# Side-chain changes in a minibinder against a cyanobacterial type III secretion chaperone

The target is a type III secretion system chaperone from Cyanophyceae.

Target sequence: MLKDDVNAGLAAISKPDNSSKLILNESGGCTISLPFPPSIVKLSGGQLQVEIRMAKTGEFFTLLSPLAAVHGQLSREFLDALLHRQFYAEQVSSLSFAIAVVGDSDLLVAVHHWMLDAIAPEEFKRLFQKFISAVLSALPEINNMASSEISLAPIHSEQNY

Starting binder: SNEEIFAAALEKYGQEFFEQIDEFLEEKGISFIEFFEDPQLSDEFVEWLKENHPEFVEDALNR

Computed backbone of the complex, before any changes:
């Protein structure tokens, strides 16, 4: 039932015809890539990836967006700035930042979790767009911080599963 | 240009910007994903925004 609610929400944002509907795969995941101006989505070349991950328990789902690749050690200055922004972002948009390990590499990601017991399928679209808006509003500052951070690098179409 | 207006409005308005996209989508009968698949639709959206919500365009350009 809860997986069907997420799939109904995904259907609401996808094409209405018989083409490839967005649907959770067998592992409970789905990845969407959206083009935006490269001046805003710099570190992924104008392609903002959003991954939907449903918890195996079915109690919540996670929206995740990779923002940059991390090579080596992030500076103390960058980490301090990120933690300060994370506190503000959590107060305004419920957006968290994290380092995710994917294969042999690390990704700086933006994350948000939603409990499924209080979400109707028609609200999924608004929550999905709210997540995208929060990520995009954070990106100008992240891009500025990254301009002086040698350990951050652009990402491209990631296939690290 | 319409690309500049799109980017400026996106940066300034955030969630409100997506609410305007949704209104446009409902009028055209297209999905959120379809909108991003065709670059002509973003041009049409900006023209629609100029006609229906010129305040968004004016405010986005006045930085």
């Amino acid at each position: 039932m809860l997986k069907d609610d997420v799939n109904a929400g995904l259907a609401a944002i996808s094409k209405p015809d018989n083409s490839s509907k967005l649907i959770l795969n067998e592992s409970g995941g789905c990845t969407i890539s959206l083009p935006f101006p490269p001046s805003i989505v710099k570190l992924s070349g104008g392609q903002l990836q959003v991954e939907i991950r449903m918890a195996k328990t079915g109690e919540f789902f996670t929206l995740l967006s990779p923002l940059a690749a991390v090579h080596g050690q992030l500076s103390r200055e960058f980490l301090d700035a990120l933690l300060h922004r994370q506190f503000y972002a959590e107060q305004v948009s419920s957006l968290s930042f994290a380092i995710a390990v994917v294969g042999d590499s690390d990704l700086l990601v933006a994350v948000h979790h939603w409990m499924l017991d209080a979400i109707a399928p028609e609200e999924f679209k608004r929550l999905f767009q709210k997540f995208i808006s929060a990520v995009l509003s954070a990106l100008p500052e992240i891009n500025n911080m990254a301009s002086s951070e040698i350990s951050l690098a652009p990402i491209h179409s990631e296939q690290n599963y | 240009s319409n690309e500049e207006i799109f980017a400026a409005a996106l940066e300034k308005y955030g969630q409100e910007f997506f609410e305007q996209i949704d209104e446009f989508l409902e009028e055209k009968g297209i999905s959120f994903i379809e909108f991003f698949e065709d670059p002509q639709l973003s041009d049409e959206f900006v023209e629609w925004l100029k006609e229906n919500h010129p305040e968004f365009v004016e405010d986005a350009l006045n930085r």

All structures and binding effects described here are computed, not measured.

## F36→W

Binder F36, in helix 3, rests against target L34, P35 and F36. When it becomes tryptophan, contact with the target is predicted to weaken. The variant cannot be placed reliably, perhaps because the larger indole does not fit this nonpolar patch. The starting design remains the running best.

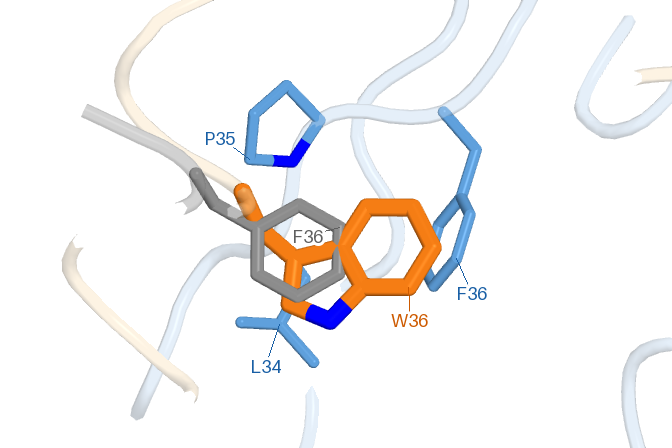
Binder F36→W beside target L34, P35 and F36, with the old side chain gray, the new one orange and target residues blue. Dashes in these pictures mark polar contacts in a single prediction; only those that persist from model to model count as bonds in the text.

## G14→Y

Binder G14, in the loop before helix 2, only grazes target S133. Tyrosine here likely makes a looser binder than the running best, and is rejected. The modelled placement is uncertain. The turn may need glycine's backbone freedom, or lack room for a ring.

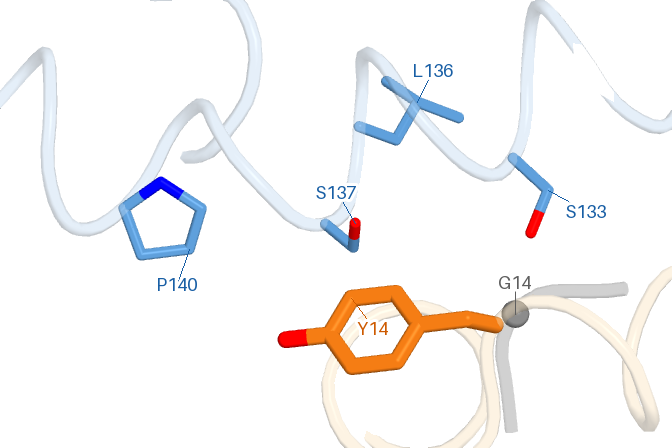
Binder G14→Y near target S133, L136, S137 and P140.

## I33→L + W48→F

Binder I33, in helix 3, lies against target I13, S14 and L22 and forms a backbone-to-backbone hydrogen bond with I13. Binder W48, in helix 4, makes no lasting target contact. With both changes, the binder is expected to bind about as tightly, and neither is kept. L33 preserves the same contacts, as suits a similar aliphatic residue, while F48 stays off the interface.

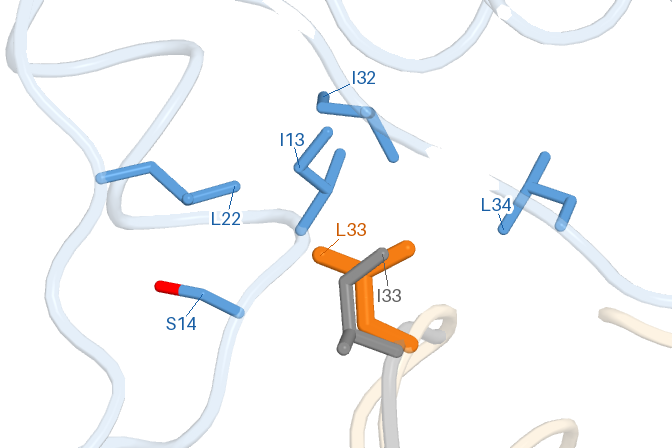
Binder I33→L among target I13, S14, L22, I32 and L34.

## F6→Y

Binder F6, in helix 1, sits against target P37. When it becomes tyrosine, predicted binding strengthens greatly, and the variant becomes the running best. Y6 still meets P37, while binder F32 loses contact with target I13. Tyrosine's electron-rich ring can stack well on proline, but the contacts do not explain so large a gain.

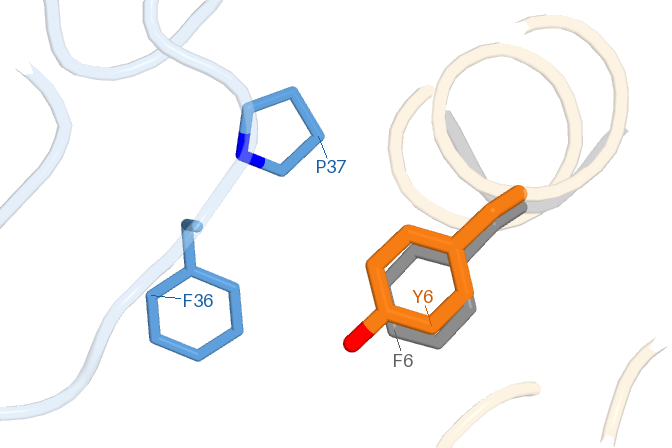
Binder F6→Y next to target F36 and P37.

## E11→L + E19→D

Binder E11, in helix 1, brushes target I40 and P140, while E19 in helix 2 has no steady partner on the target. The pair of changes is predicted to give a tighter binder, and both are carried forward.

L11 now settles onto I40 and P140, and D19 remains unengaged. Binder Q15 gains a hydrogen bond to target Q129, while binder L10, F18 and F32 lose touch with target P37, L136 and I132, respectively. Leucine plausibly suits this nonpolar patch better than a carboxylate, although neither change is tested alone.

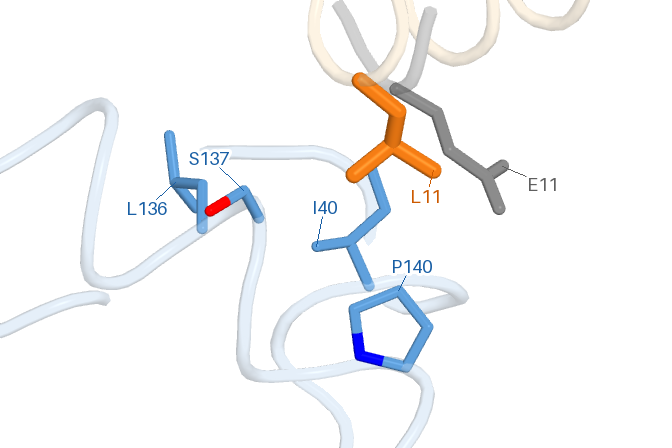
Binder E11→L near target I40, L136, S137 and P140.

## D22→N

Binder D22, in helix 2, forms a salt bridge with target K125 and a hydrogen bond with Q129. With asparagine, the binder is expected to bind more tightly, so this becomes the running best. The salt bridge disappears but the hydrogen bond survives, and binder Q15 and F32 gain packing against target K130 and I132, respectively. A neutral amide may cost less to strip of water, outweighing the lost charge pair.

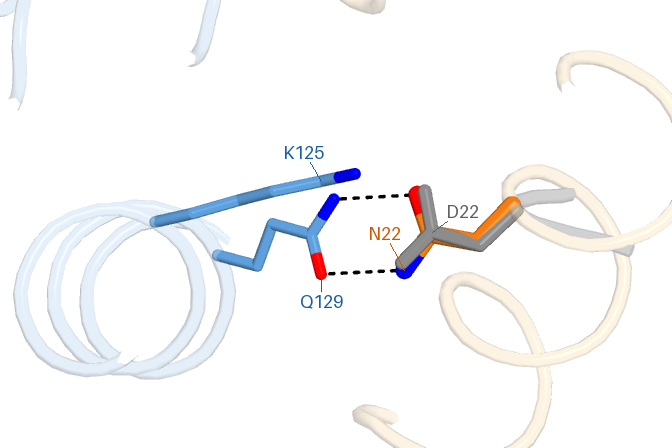
Binder D22→N facing target K125 and Q129.

## A9→V

Binder A9, in helix 1, does not engage the target. When it becomes valine, predicted binding stays about the same, and alanine is retained. V9 is also off the interface, which probably explains the indifference. Elsewhere, binder D19 gains a salt bridge to target R126, while binder Q15 loses its hydrogen bond to Q129 and its packing against K130.

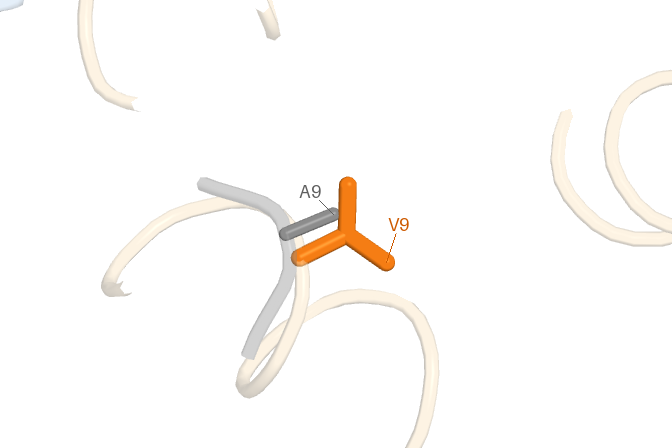
Binder A9→V, with no target residue close enough to draw.

## Q15→M + E16→M + E47→D

Binder Q15, in helix 2, lies along target Q129 and K130, hydrogen-bonding to Q129 and the K130 backbone, while its own backbone bonds to target S133. Binder E16 (helix 2) and E47 (helix 4) lack stable target contacts. Together the changes yield a tighter predicted binder, and all three are kept.

M15 retains the packing and the S133 bond but gives up the side-chain hydrogen bonds. M16 and D47 remain unengaged. Methionine may suit the aliphatic stems of Q129 and K130, but the gain cannot be assigned to one change.

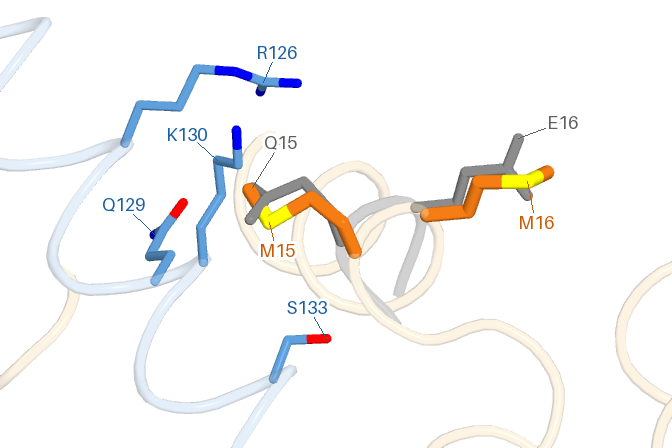
Binder Q15→M and E16→M near target R126, Q129, K130 and S133.

## I30→E

Binder I30, in the loop before helix 3, has no persistent target contact. With glutamate, the binder is expected to bind far less tightly, and the change is dropped. E30 does not engage the target either, so contacts offer no explanation. Isoleucine may support the binder's own core and hold helix 3 in position.

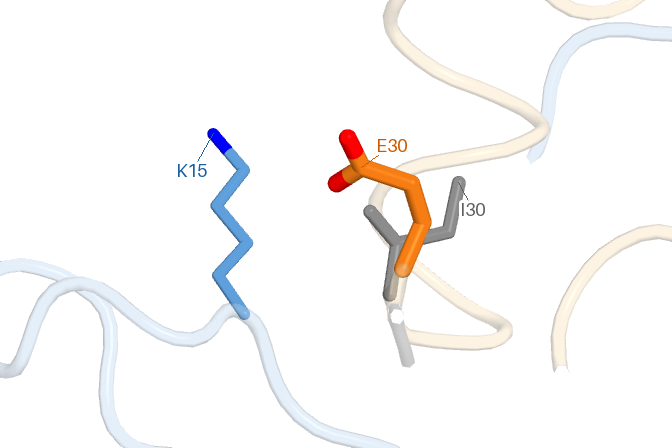
Binder I30→E near target K15.

## L11→R + E34→R

Binder L11 covers target I40 and P140, and binder E34, in helix 3, leans on target K15. When both become arginine, modelled binding weakens sharply, and the running best stands.

R11 keeps I40 but loses P140, and R34 moves to target D17 and S19. Binder L10 regains target P37, and binder S31 picks up target K15 and a backbone hydrogen bond to D17. Positive charge on a nonpolar patch, or next to K15, could account for the loss despite these new contacts.

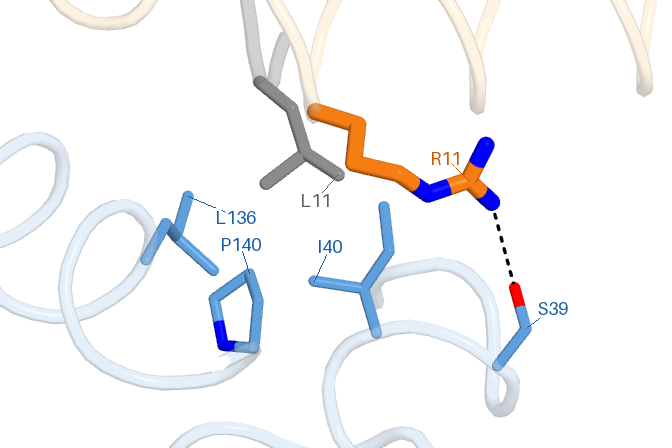
Binder L11→R near target S39, I40, L136 and P140.

## F18→N

Binder F18, in helix 2, nestles among target F36, Q129, I132 and S133. Asparagine is predicted to make a much looser binder and is not adopted. No dependable binding geometry emerges. A small polar amide probably cannot fill the largely hydrophobic space that the ring occupies.

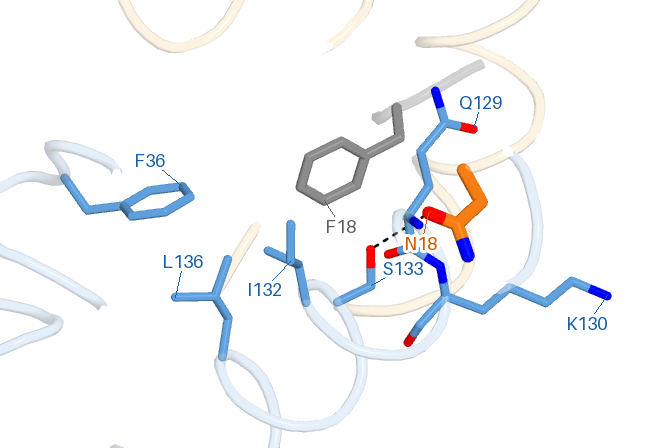
Binder F18→N amid target F36, Q129, K130, I132, S133 and L136.

## Y6→K + A7→L + F18→R

Binder Y6 and A7, in helix 1, both touch target P37, and F18 fills the site beside target F36 and I132. With these changes, the binder is expected to bind far less tightly, so the variant is discarded. Its position on the target is unresolved. Losing the F18 ring may suffice, as with asparagine, but the other changes could contribute.

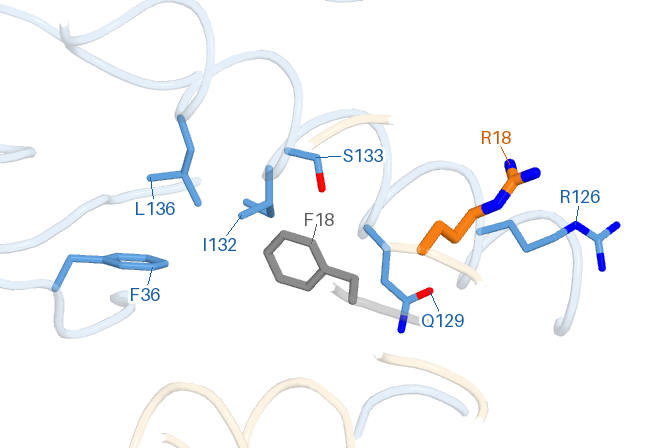
Binder F18→R among target F36, R126, Q129, I132, S133 and L136.

## A7→K + G29→Y + S31→I

Binder A7 meets target P37. In the loop before helix 3, binder G29 has no regular target contact and S31 touches target S14. When all three change, predicted binding falls steeply, and none is kept. The model finds no convincing placement. Each change enlarges a small residue, so crowding or loop strain is plausible, though the cause is not isolated.

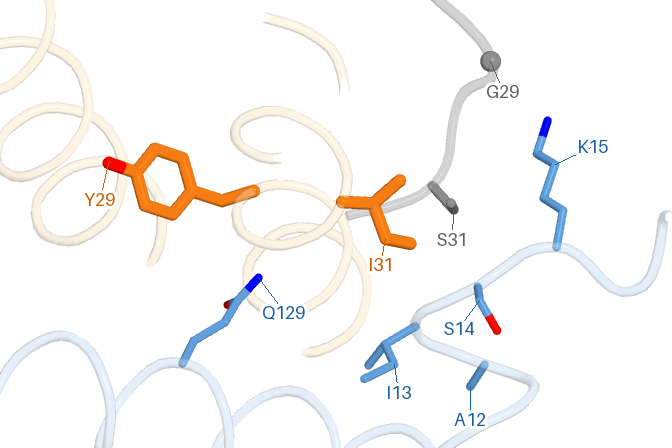
Binder S31→I and G29→Y, laid onto the earlier design's pose, near target A12, I13, S14, K15 and Q129.

## Y6→F

Binder Y6 rests on target P37. Restoring phenylalanine likely gives a looser binder in the model, so tyrosine stays. F6 still touches P37, and binder F32 regains target I13. This reversal agrees with the earlier preference for the hydroxyl, although the contacts again leave its role unexplained.

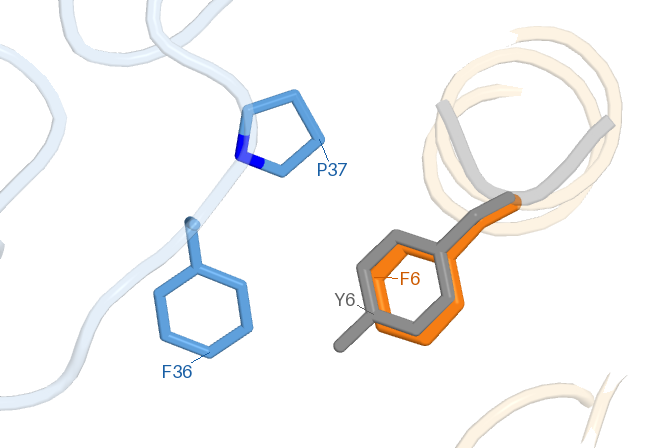
Binder Y6→F next to target F36 and P37.

## F18→N + E37→N

Binder F18 contacts target F36, Q129, I132 and S133, while binder E37, in helix 3, hydrogen-bonds to target S20. With asparagine at both positions, the binder is expected to bind much less tightly, and the running best is unchanged. The complex is again poorly defined. Because F18→N alone has a similar effect, this variant says little about position 37.

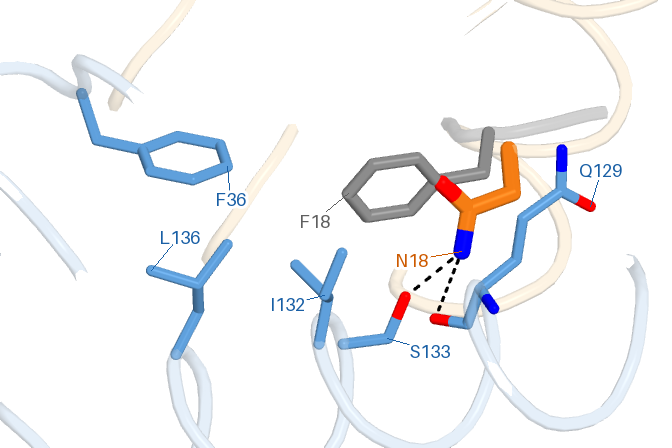
Binder F18→N near target F36, Q129, I132, S133 and L136.

## A7→L

The methyl group of binder A7 sits against target P37. When it is enlarged to leucine, predicted binding weakens greatly, and alanine is retained. L7 reaches both P37 and target I40, and binder F32 regains target I13, but binder L11 loses target P140. The extra bulk may push helix 1 out of place, consistent with the poor predictions for the other variants that enlarge position 7.

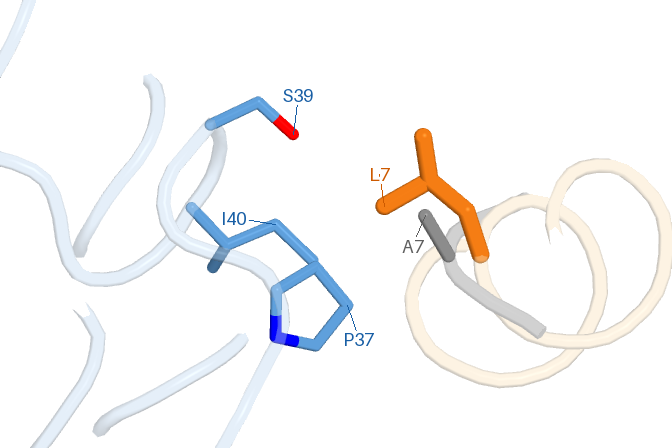
Binder A7→L beside target P37, S39 and I40.

## I30→V + E34→D

Binder I30 has no steady hold on the target, and E34 lies against target K15. Shortening both is predicted to make a looser binder, and neither change is kept. V30 only skims K15, and D34 only skims K15 and target S20. Aspartate may be too short to lie along the lysine, or valine may support the fold less well.

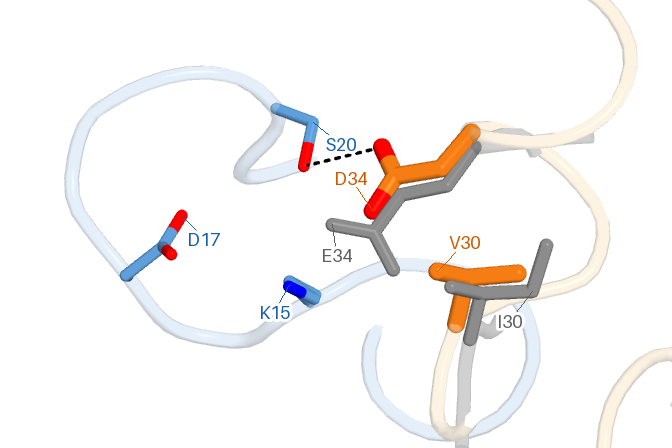
Binder E34→D and I30→V near target K15, D17 and S20.

## Overall best design

The best design carries F6→Y + E11→L + Q15→M + E16→M + E19→D + D22→N + E47→D. It is predicted to bind far more tightly than the start, with a confidently modelled interface.

Final binder: SNEEIYAAALLKYGMMFFDQINEFLEEKGISFIEFFEDPQLSDEFVDWLKENHPEFVEDALNR

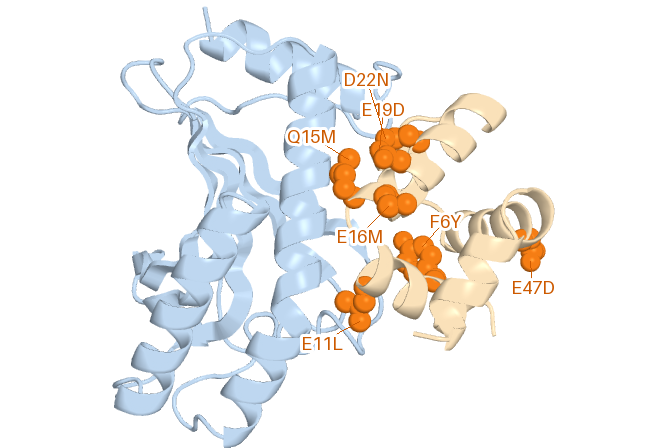
The final complex, with the target pale blue, the binder pale orange and side chains that differ from the start as orange spheres.

## What the target favors

The predictions favor an aromatic and aliphatic center: binder F18 against target F36 and I132, binder F32 against target F128 and I132, and binder F36 against target L34, P35 and F36. Binder position 33 appears to accept isoleucine or leucine, with its backbone bonded to target I13.

In helix 1, they favor tyrosine at 6 and a small alanine at 7 against target P37, with leucines at 10 and 11 covering target I40, L136 and P140. In helix 2, the best design lays M15 along target Q129 and K130, and neutral N22 is preferred to aspartate. At the polar rim, binder D19, E34 and E37 meet target R126, K15 and S20, respectively, though none is tested alone.

The predictions disfavor a polar residue at binder position 18, extra bulk at 7, 14 or 36, glutamate at 30, and arginines at 11 and 34 together. Additional contacts do not by themselves improve predicted binding, and residues outside the interface, such as I30, can still matter greatly.